# Reshaping a Helical Binder for Ribosomal Protein uL24

## The target and its site

The target is the large ribosomal subunit protein uL24 from Mycoplasmatota, a small, strongly basic protein that contacts ribosomal RNA. The sequence used here may be one domain of it.

Target sequence: MQRIKKGDKVVIIAGKHKQKTGIVLQVFVKEQRAIVEGINMVKRHTKENAQNQKGGIIEKEAPIHLSNLALLDHKAKDVRPVKVKYGTDPKTNKKVRLSRKTNNLVGGQ

The binder is a 77-residue helical minibinder.

Starting binder sequence: DDYRYFKRQYRRFRRAARRLRDDEEFQFLFDAFGYLLDRFRDLLRSEEDNELALYGTKRMLREVERMMDEIIREAEQ

The binder meets a surface with two characters. One part is apolar, with I13, V79 and P81 of the target at its center. Around it lie basic residues: R3, K18, R80 and K83. In the starting design, helix 2 of the binder covers most of this surface. Its F28 sits on V11, I13, Q19, V79 and P81, while E25 and D31 form salt bridges with K18 and R80. Helix 3 adds L52 against E31 and Q32, and M60 against S67 and N68.

Nothing here is measured in a laboratory: structures and outcomes alike are computed, each effect being called from a structure prediction model's own confidence in the interface. Each design is compared with the best one so far, the reference.

## Q27M and R39I

Binding to the target is examined for the Q27M and R39I design, and the predicted result is a gain over the reference. Both positions lie on helix 2. Q27 hardly meets target R80, whereas M27 packs against it. R39 hydrogen-bonds to the backbone of target L66 and L69; I39 gives this up and rests on R3. Nearby, binder D42 gains a salt bridge with R3. Removing a positive charge close to R3 may help, though the two replacements are not separated. Both carry forward into the new reference.

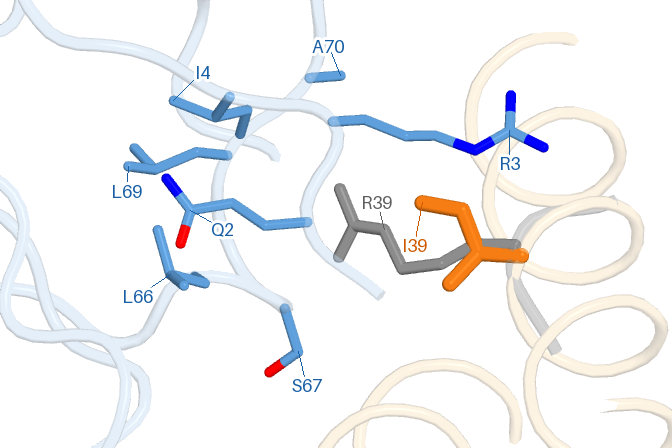
Close-up of R39I, with target residues Q2, R3, I4, L66, S67, L69 and A70; the old side chain is gray, the new one orange and the target blue. Only one of the repeated predictions is pictured each time, with dashes for its possible hydrogen bonds; a bond that most other predictions lack is treated as absent in the text.

## D38K and M60I

With D38K on helix 2 and M60I on helix 3, the binder is predicted to hold the target far more loosely. In the reference, D38 lies against target K83, and M60 covers S67 and N68. The model finds no dependable placement for the variant, so its new contacts cannot be read. Lysine at 38 would put a positive charge beside K83, a likely source of repulsion, but the share owed to M60I is unknown. The reference stays.

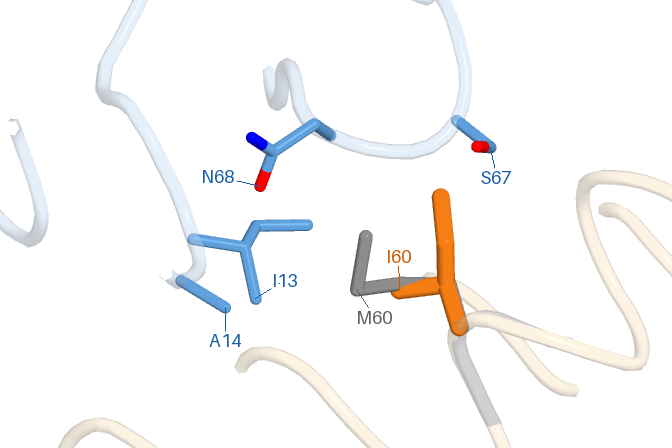
Close-up of M60I, laid onto the earlier design's pose, with target residues I13, A14, S67 and N68.

## Y35R and T57D

The binder with Y35R and T57D falls far below the reference in predicted binding. On helix 2, Y35 packs against target A70, L71 and P81; on helix 3, T57 only grazes S67. Once both are replaced, the predicted docking becomes unreliable. A plausible reason is that arginine brings charge to a mostly apolar patch where an aromatic ring had been. The reference is unchanged.

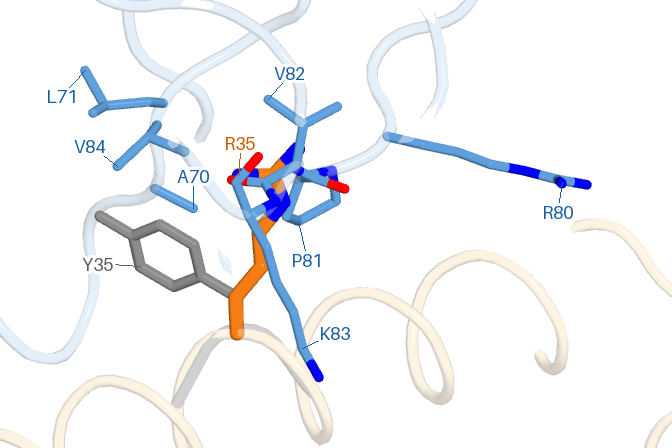
Close-up of Y35R, laid onto the earlier design's pose, with target residues A70, L71, R80, P81, V82, K83 and V84.

## F28M and L43I

Summed up in a word, F28M with L43I is predicted to be worse, and by a wide margin. F28 is the broadest apolar contact of helix 2, touching target V11, I13, Q19, V79 and P81. L43, farther along the helix, packs on M1. The variant has no trustworthy pose. Methionine is apolar too, but it lacks the aromatic ring, which may matter in this pocket. The pair is set aside.

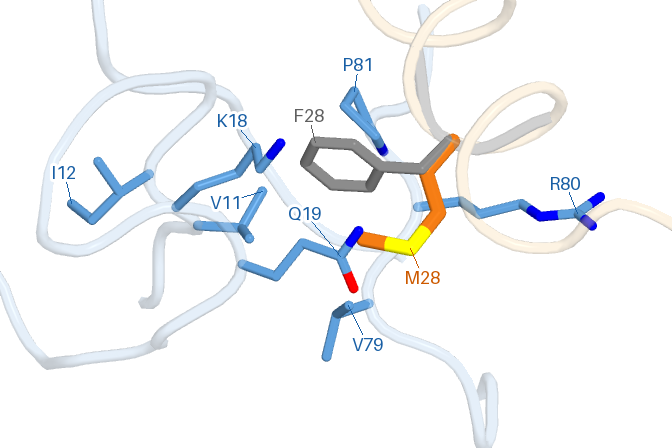
Close-up of F28M, laid onto the earlier design's pose, with target residues V11, I12, K18, Q19, V79, R80 and P81.

## A32F and D38W

Of the reference and the A32F and D38W variant, the better predicted binder is the reference, by a large margin. A32 is a small residue of helix 2 lying against target I13, and D38 lies against K83. With two bulky aromatics in their place, the model no longer commits to a binding position. Phenylalanine may simply be too large where alanine fits, while tryptophan also removes a negative charge facing K83. The reference stands.

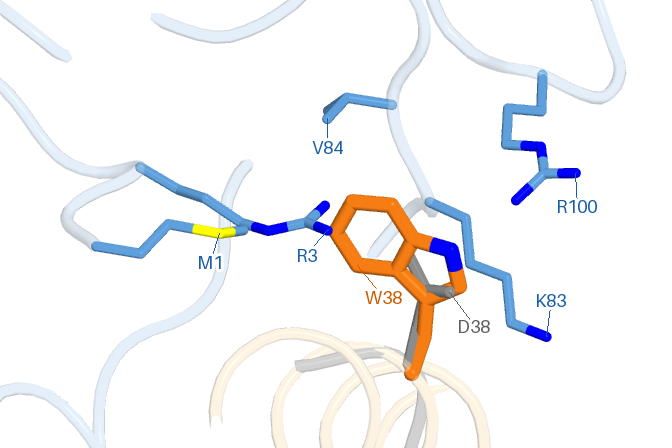
Close-up of D38W, laid onto the earlier design's pose, with target residues M1, R3, K83, V84 and R100.

## Y10R and E48V

Examined for predicted binding to the target, the Y10R and E48V design shows a loss relative to the reference. On helix 1, Y10 sits at the edge of target K83, and R10 places a like charge there. In the loop between helices 2 and 3, E48 hydrogen-bonds to the backbone of target M1, while V48 makes no lasting contact. M27 also loses its packing on R80. Charge repulsion at K83 is one likely contributor. Neither replacement is kept.

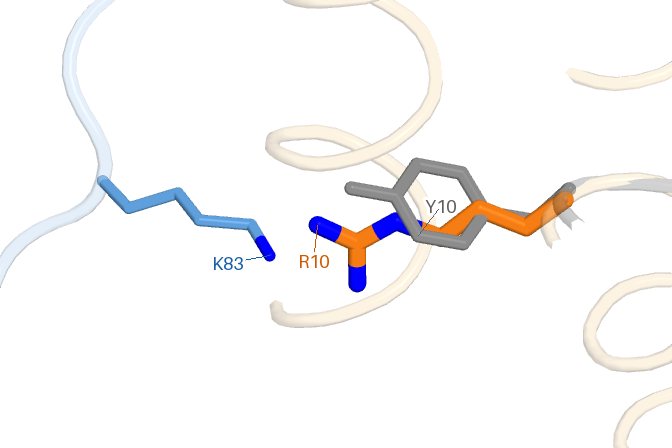
Close-up of Y10R, with target residue K83.

## L52R and M60V

Carrying L52R and M60V, both on helix 3, the binder is predicted to grip the target far less tightly. L52 packs on target E31 and Q32; R52 instead hydrogen-bonds to the backbone of K30. V60 still touches S67 but no longer N68. Contacts made by M27, D42 and E48 disappear as well. The shorter valine and the lost apolar contact at 52 may both contribute. The reference remains in place.

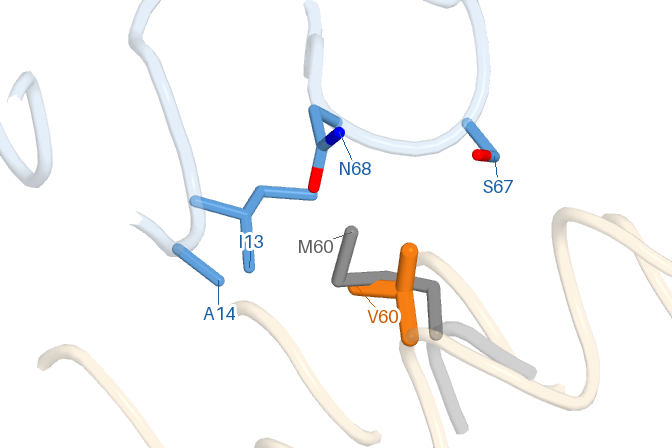
Close-up of M60V, with target residues I13, A14, S67 and N68.

## L52K and A53T

The binder with L52K and A53T underperforms the reference in predicted binding. These neighbors on helix 3 both face target Q32, and L52 also reaches E31. K52 merely skims K30, while T53 exchanges packing on Q32 for a hydrogen bond to it. M60 picks up I13, but M27 loses R80 and the backbone of G56 loses its hydrogen bond to S67. Lysine near K30 is a poor match in charge, which may explain part of the loss. Neither is carried forward.

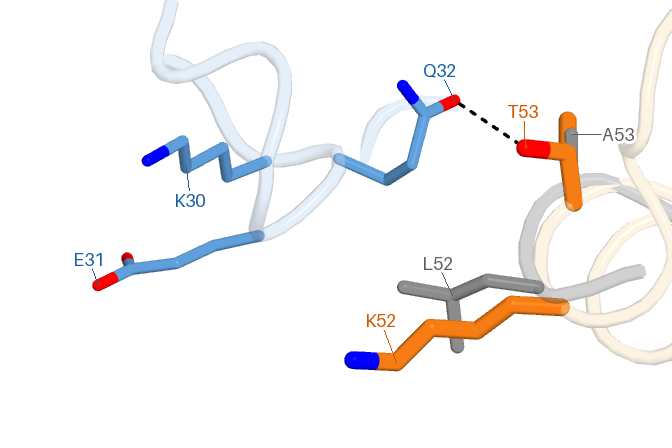
Close-up of L52K and A53T, with target residues K30, E31 and Q32.

## Y35L and M67D

In a word, Y35L with M67D is predicted to be better. L35, on helix 2, keeps an apolar contact with target A70 and adds K83, though it leaves L71 and P81. On helix 3, M67 hardly meets A14 and K18, whereas D67 forms a salt bridge with K18. Elsewhere D38 gains a salt bridge with K83 and M60 gains I13, while M27 and D31 lose their packing on R80. The new charge pairing at K18 is a reasonable explanation, although the replacements are not tested apart. Both enter the reference.

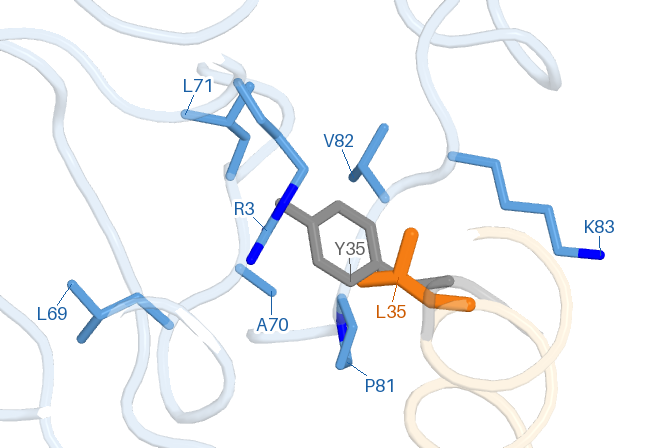
Close-up of Y35L, with target residues R3, L69, A70, L71, P81, V82 and K83.

## L52D and G56Q

Between the reference and the L52D and G56Q variant, the predicted preference is for the reference, and strongly so. On helix 3, D52 leaves target E31 and Q32 and only brushes H65. G56 gives up its backbone hydrogen bond to S67, and Q56 packs on H65 instead. Aspartate is negative, as is E31, so it is an unlikely substitute for leucine here. The reference is retained.

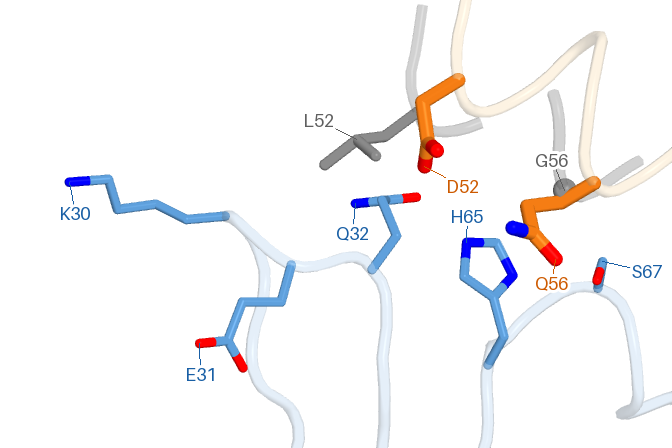
Close-up of L52D and G56Q, with target residues K30, E31, Q32, H65 and S67.

## D23N and M60R

For the D23N and M60R design, predicted binding to the target is on a par with the reference. Position 23, in the loop before helix 2, has no steady target contact with either residue. On helix 3, R60 gives up I13 but still packs on target S67 and N68, and it hydrogen-bonds to S67. Arginine's length and polarity may offset the lost apolar contact. With no gain, the reference does not change.

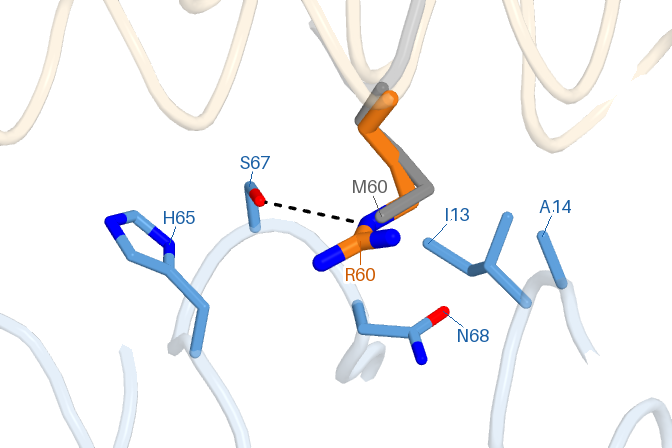
Close-up of M60R, with target residues I13, A14, H65, S67 and N68.

## F30K and L52D

With F30K on helix 2 and L52D on helix 3, the binder is predicted to bind the target much more loosely. F30 has no steady target contact, so any effect it has would probably be indirect. L52 again gives up its place on E31 and Q32 to a negative side chain, and no pose can be relied on. The pair is dropped.

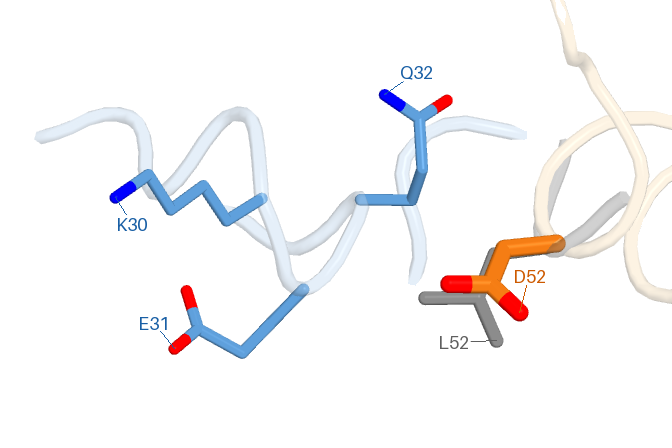
Close-up of L52D, laid onto the earlier design's pose, with target residues K30, E31 and Q32.

## A53S and D67E

The binder carrying A53S and D67E falls short of the reference in predicted binding. On helix 3, S53 trades packing on target Q32 for a hydrogen bond, and E67 preserves the salt bridge with K18. F28 even gains contact with K18. These contacts do not account for the loss. The reference is kept.

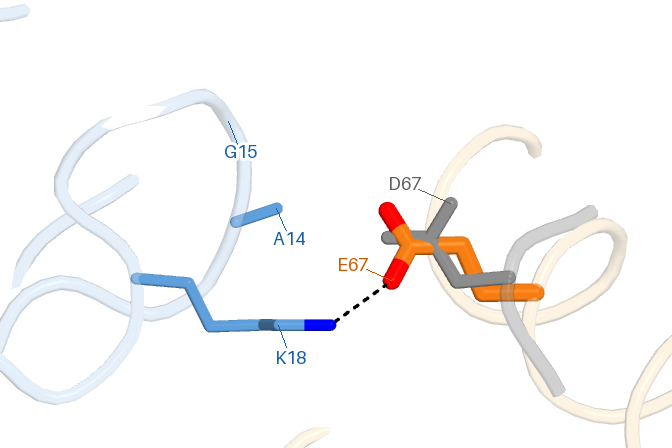
Close-up of D67E, with target residues A14, G15 and K18.

## A32I and L36M

The one-word summary for A32I with L36M is worse, with a large predicted drop. Both residues sit on helix 2 and pack against target I13. The replacements remain apolar, yet the modelled complex loses its definition. Isoleucine's extra bulk at 32 may be the difficulty, but L36M could also contribute. The reference holds.

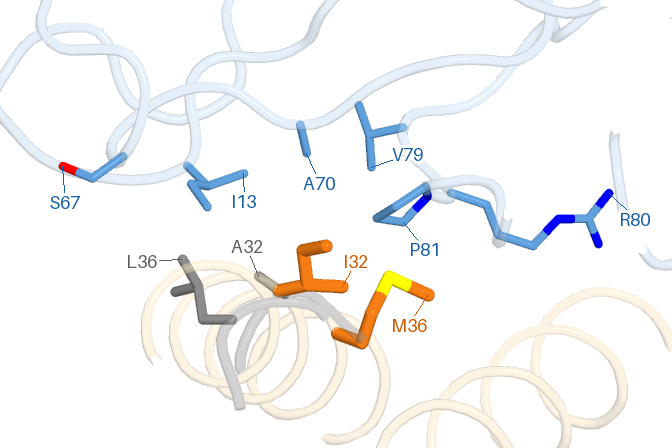
Close-up of A32I and L36M, with target residues I13, S67, A70, V79, R80 and P81.

## L29I and L52D

Comparing the reference with the L29I and L52D variant, the better predicted binder is the reference, by far. L29, on helix 2, only skirts target I13 and K18, whereas L52 packs firmly on E31 and Q32. No convincing pose emerges for the variant. Putting a negative charge near E31 is again the likelier problem, though L29I is not tested alone. Neither replacement is adopted.

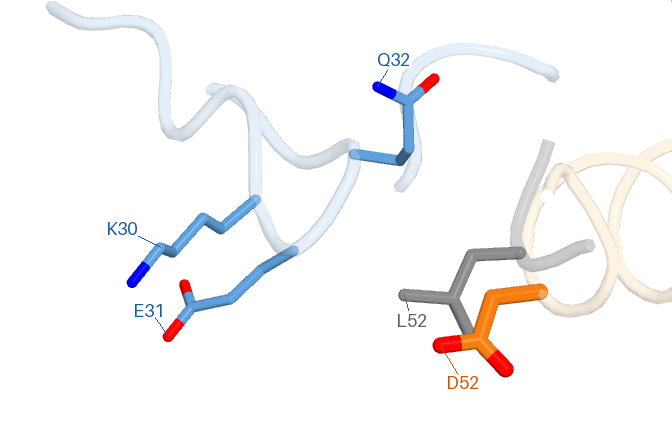
Close-up of L52D, with target residues K30, E31 and Q32.

## G34D and E63T

Examined for binding to the target, the G34D and E63T design shows a predicted gain over the reference. On helix 2, G34 barely approaches target K83; D34 packs on it and forms a salt bridge. On helix 3, E63 packs on A14, while T63 hardly reaches it. E24 also gains a hydrogen bond to Q19. The added negative charge facing K83 is the likeliest benefit, though E63T is not isolated. Both are carried forward.

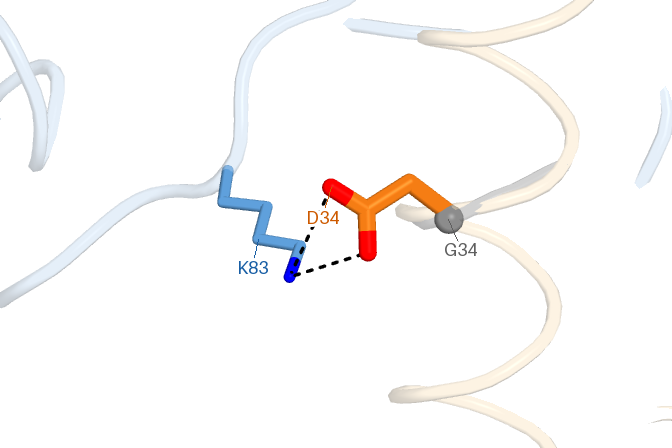
Close-up of G34D, with target residue K83.

## The best design

The overall best is this last variant, which combines Q27M, R39I, G34D, Y35L, E63T and M67D. It is predicted to bind far better than the starting design.

Best binder sequence: DDYRYFKRQYRRFRRAARRLRDDEEFMFLFDAFDLLLDIFRDLLRSEEDNELALYGTKRMLRTVERDMDEIIREAEQ

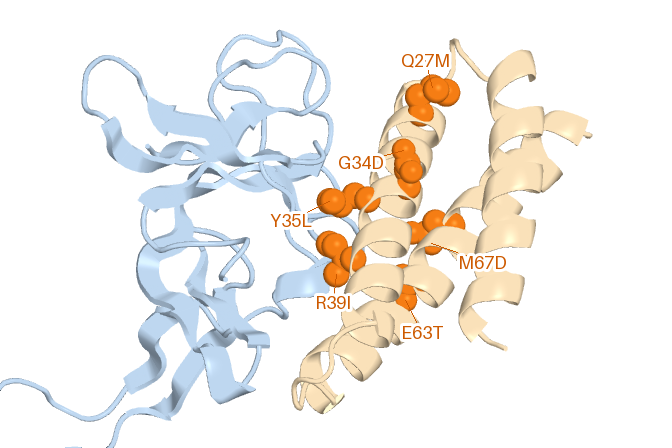
The whole complex, with the target pale blue, the binder pale orange and the side chains that differ from the start shown as orange spheres.

## What this target wants from a binder

The predictions favor a binder whose helix 2 pairs an apolar face with a negative edge. F28 anchors the apolar face on V11, I13, V79 and P81, and its one replacement, methionine, comes with a large loss. Position 32 favors a small residue against I13: both larger side chains tried there accompany large losses. Position 35 appears to suit an apolar side chain, since leucine appears in a better design and arginine in a far worse one.

Around that face, the target's basic residues call for acids. D34 and D38 meet K83, D31 meets R80, and E25 and D67 meet K18. Positive charge near K83 is best avoided, as the losses with Y10R and D38K suggest.

On helix 3, the predictions favor leucine at 52, beside E31 and Q32; arginine, lysine and aspartate there all accompany losses. Position 60 seems to want length: methionine and arginine hold up, while isoleucine and valine appear in far weaker designs. Alanine at 53 is the safer choice over serine or threonine. Because every design changes two residues at once, these lessons are leads for single-replacement tests, not settled rules.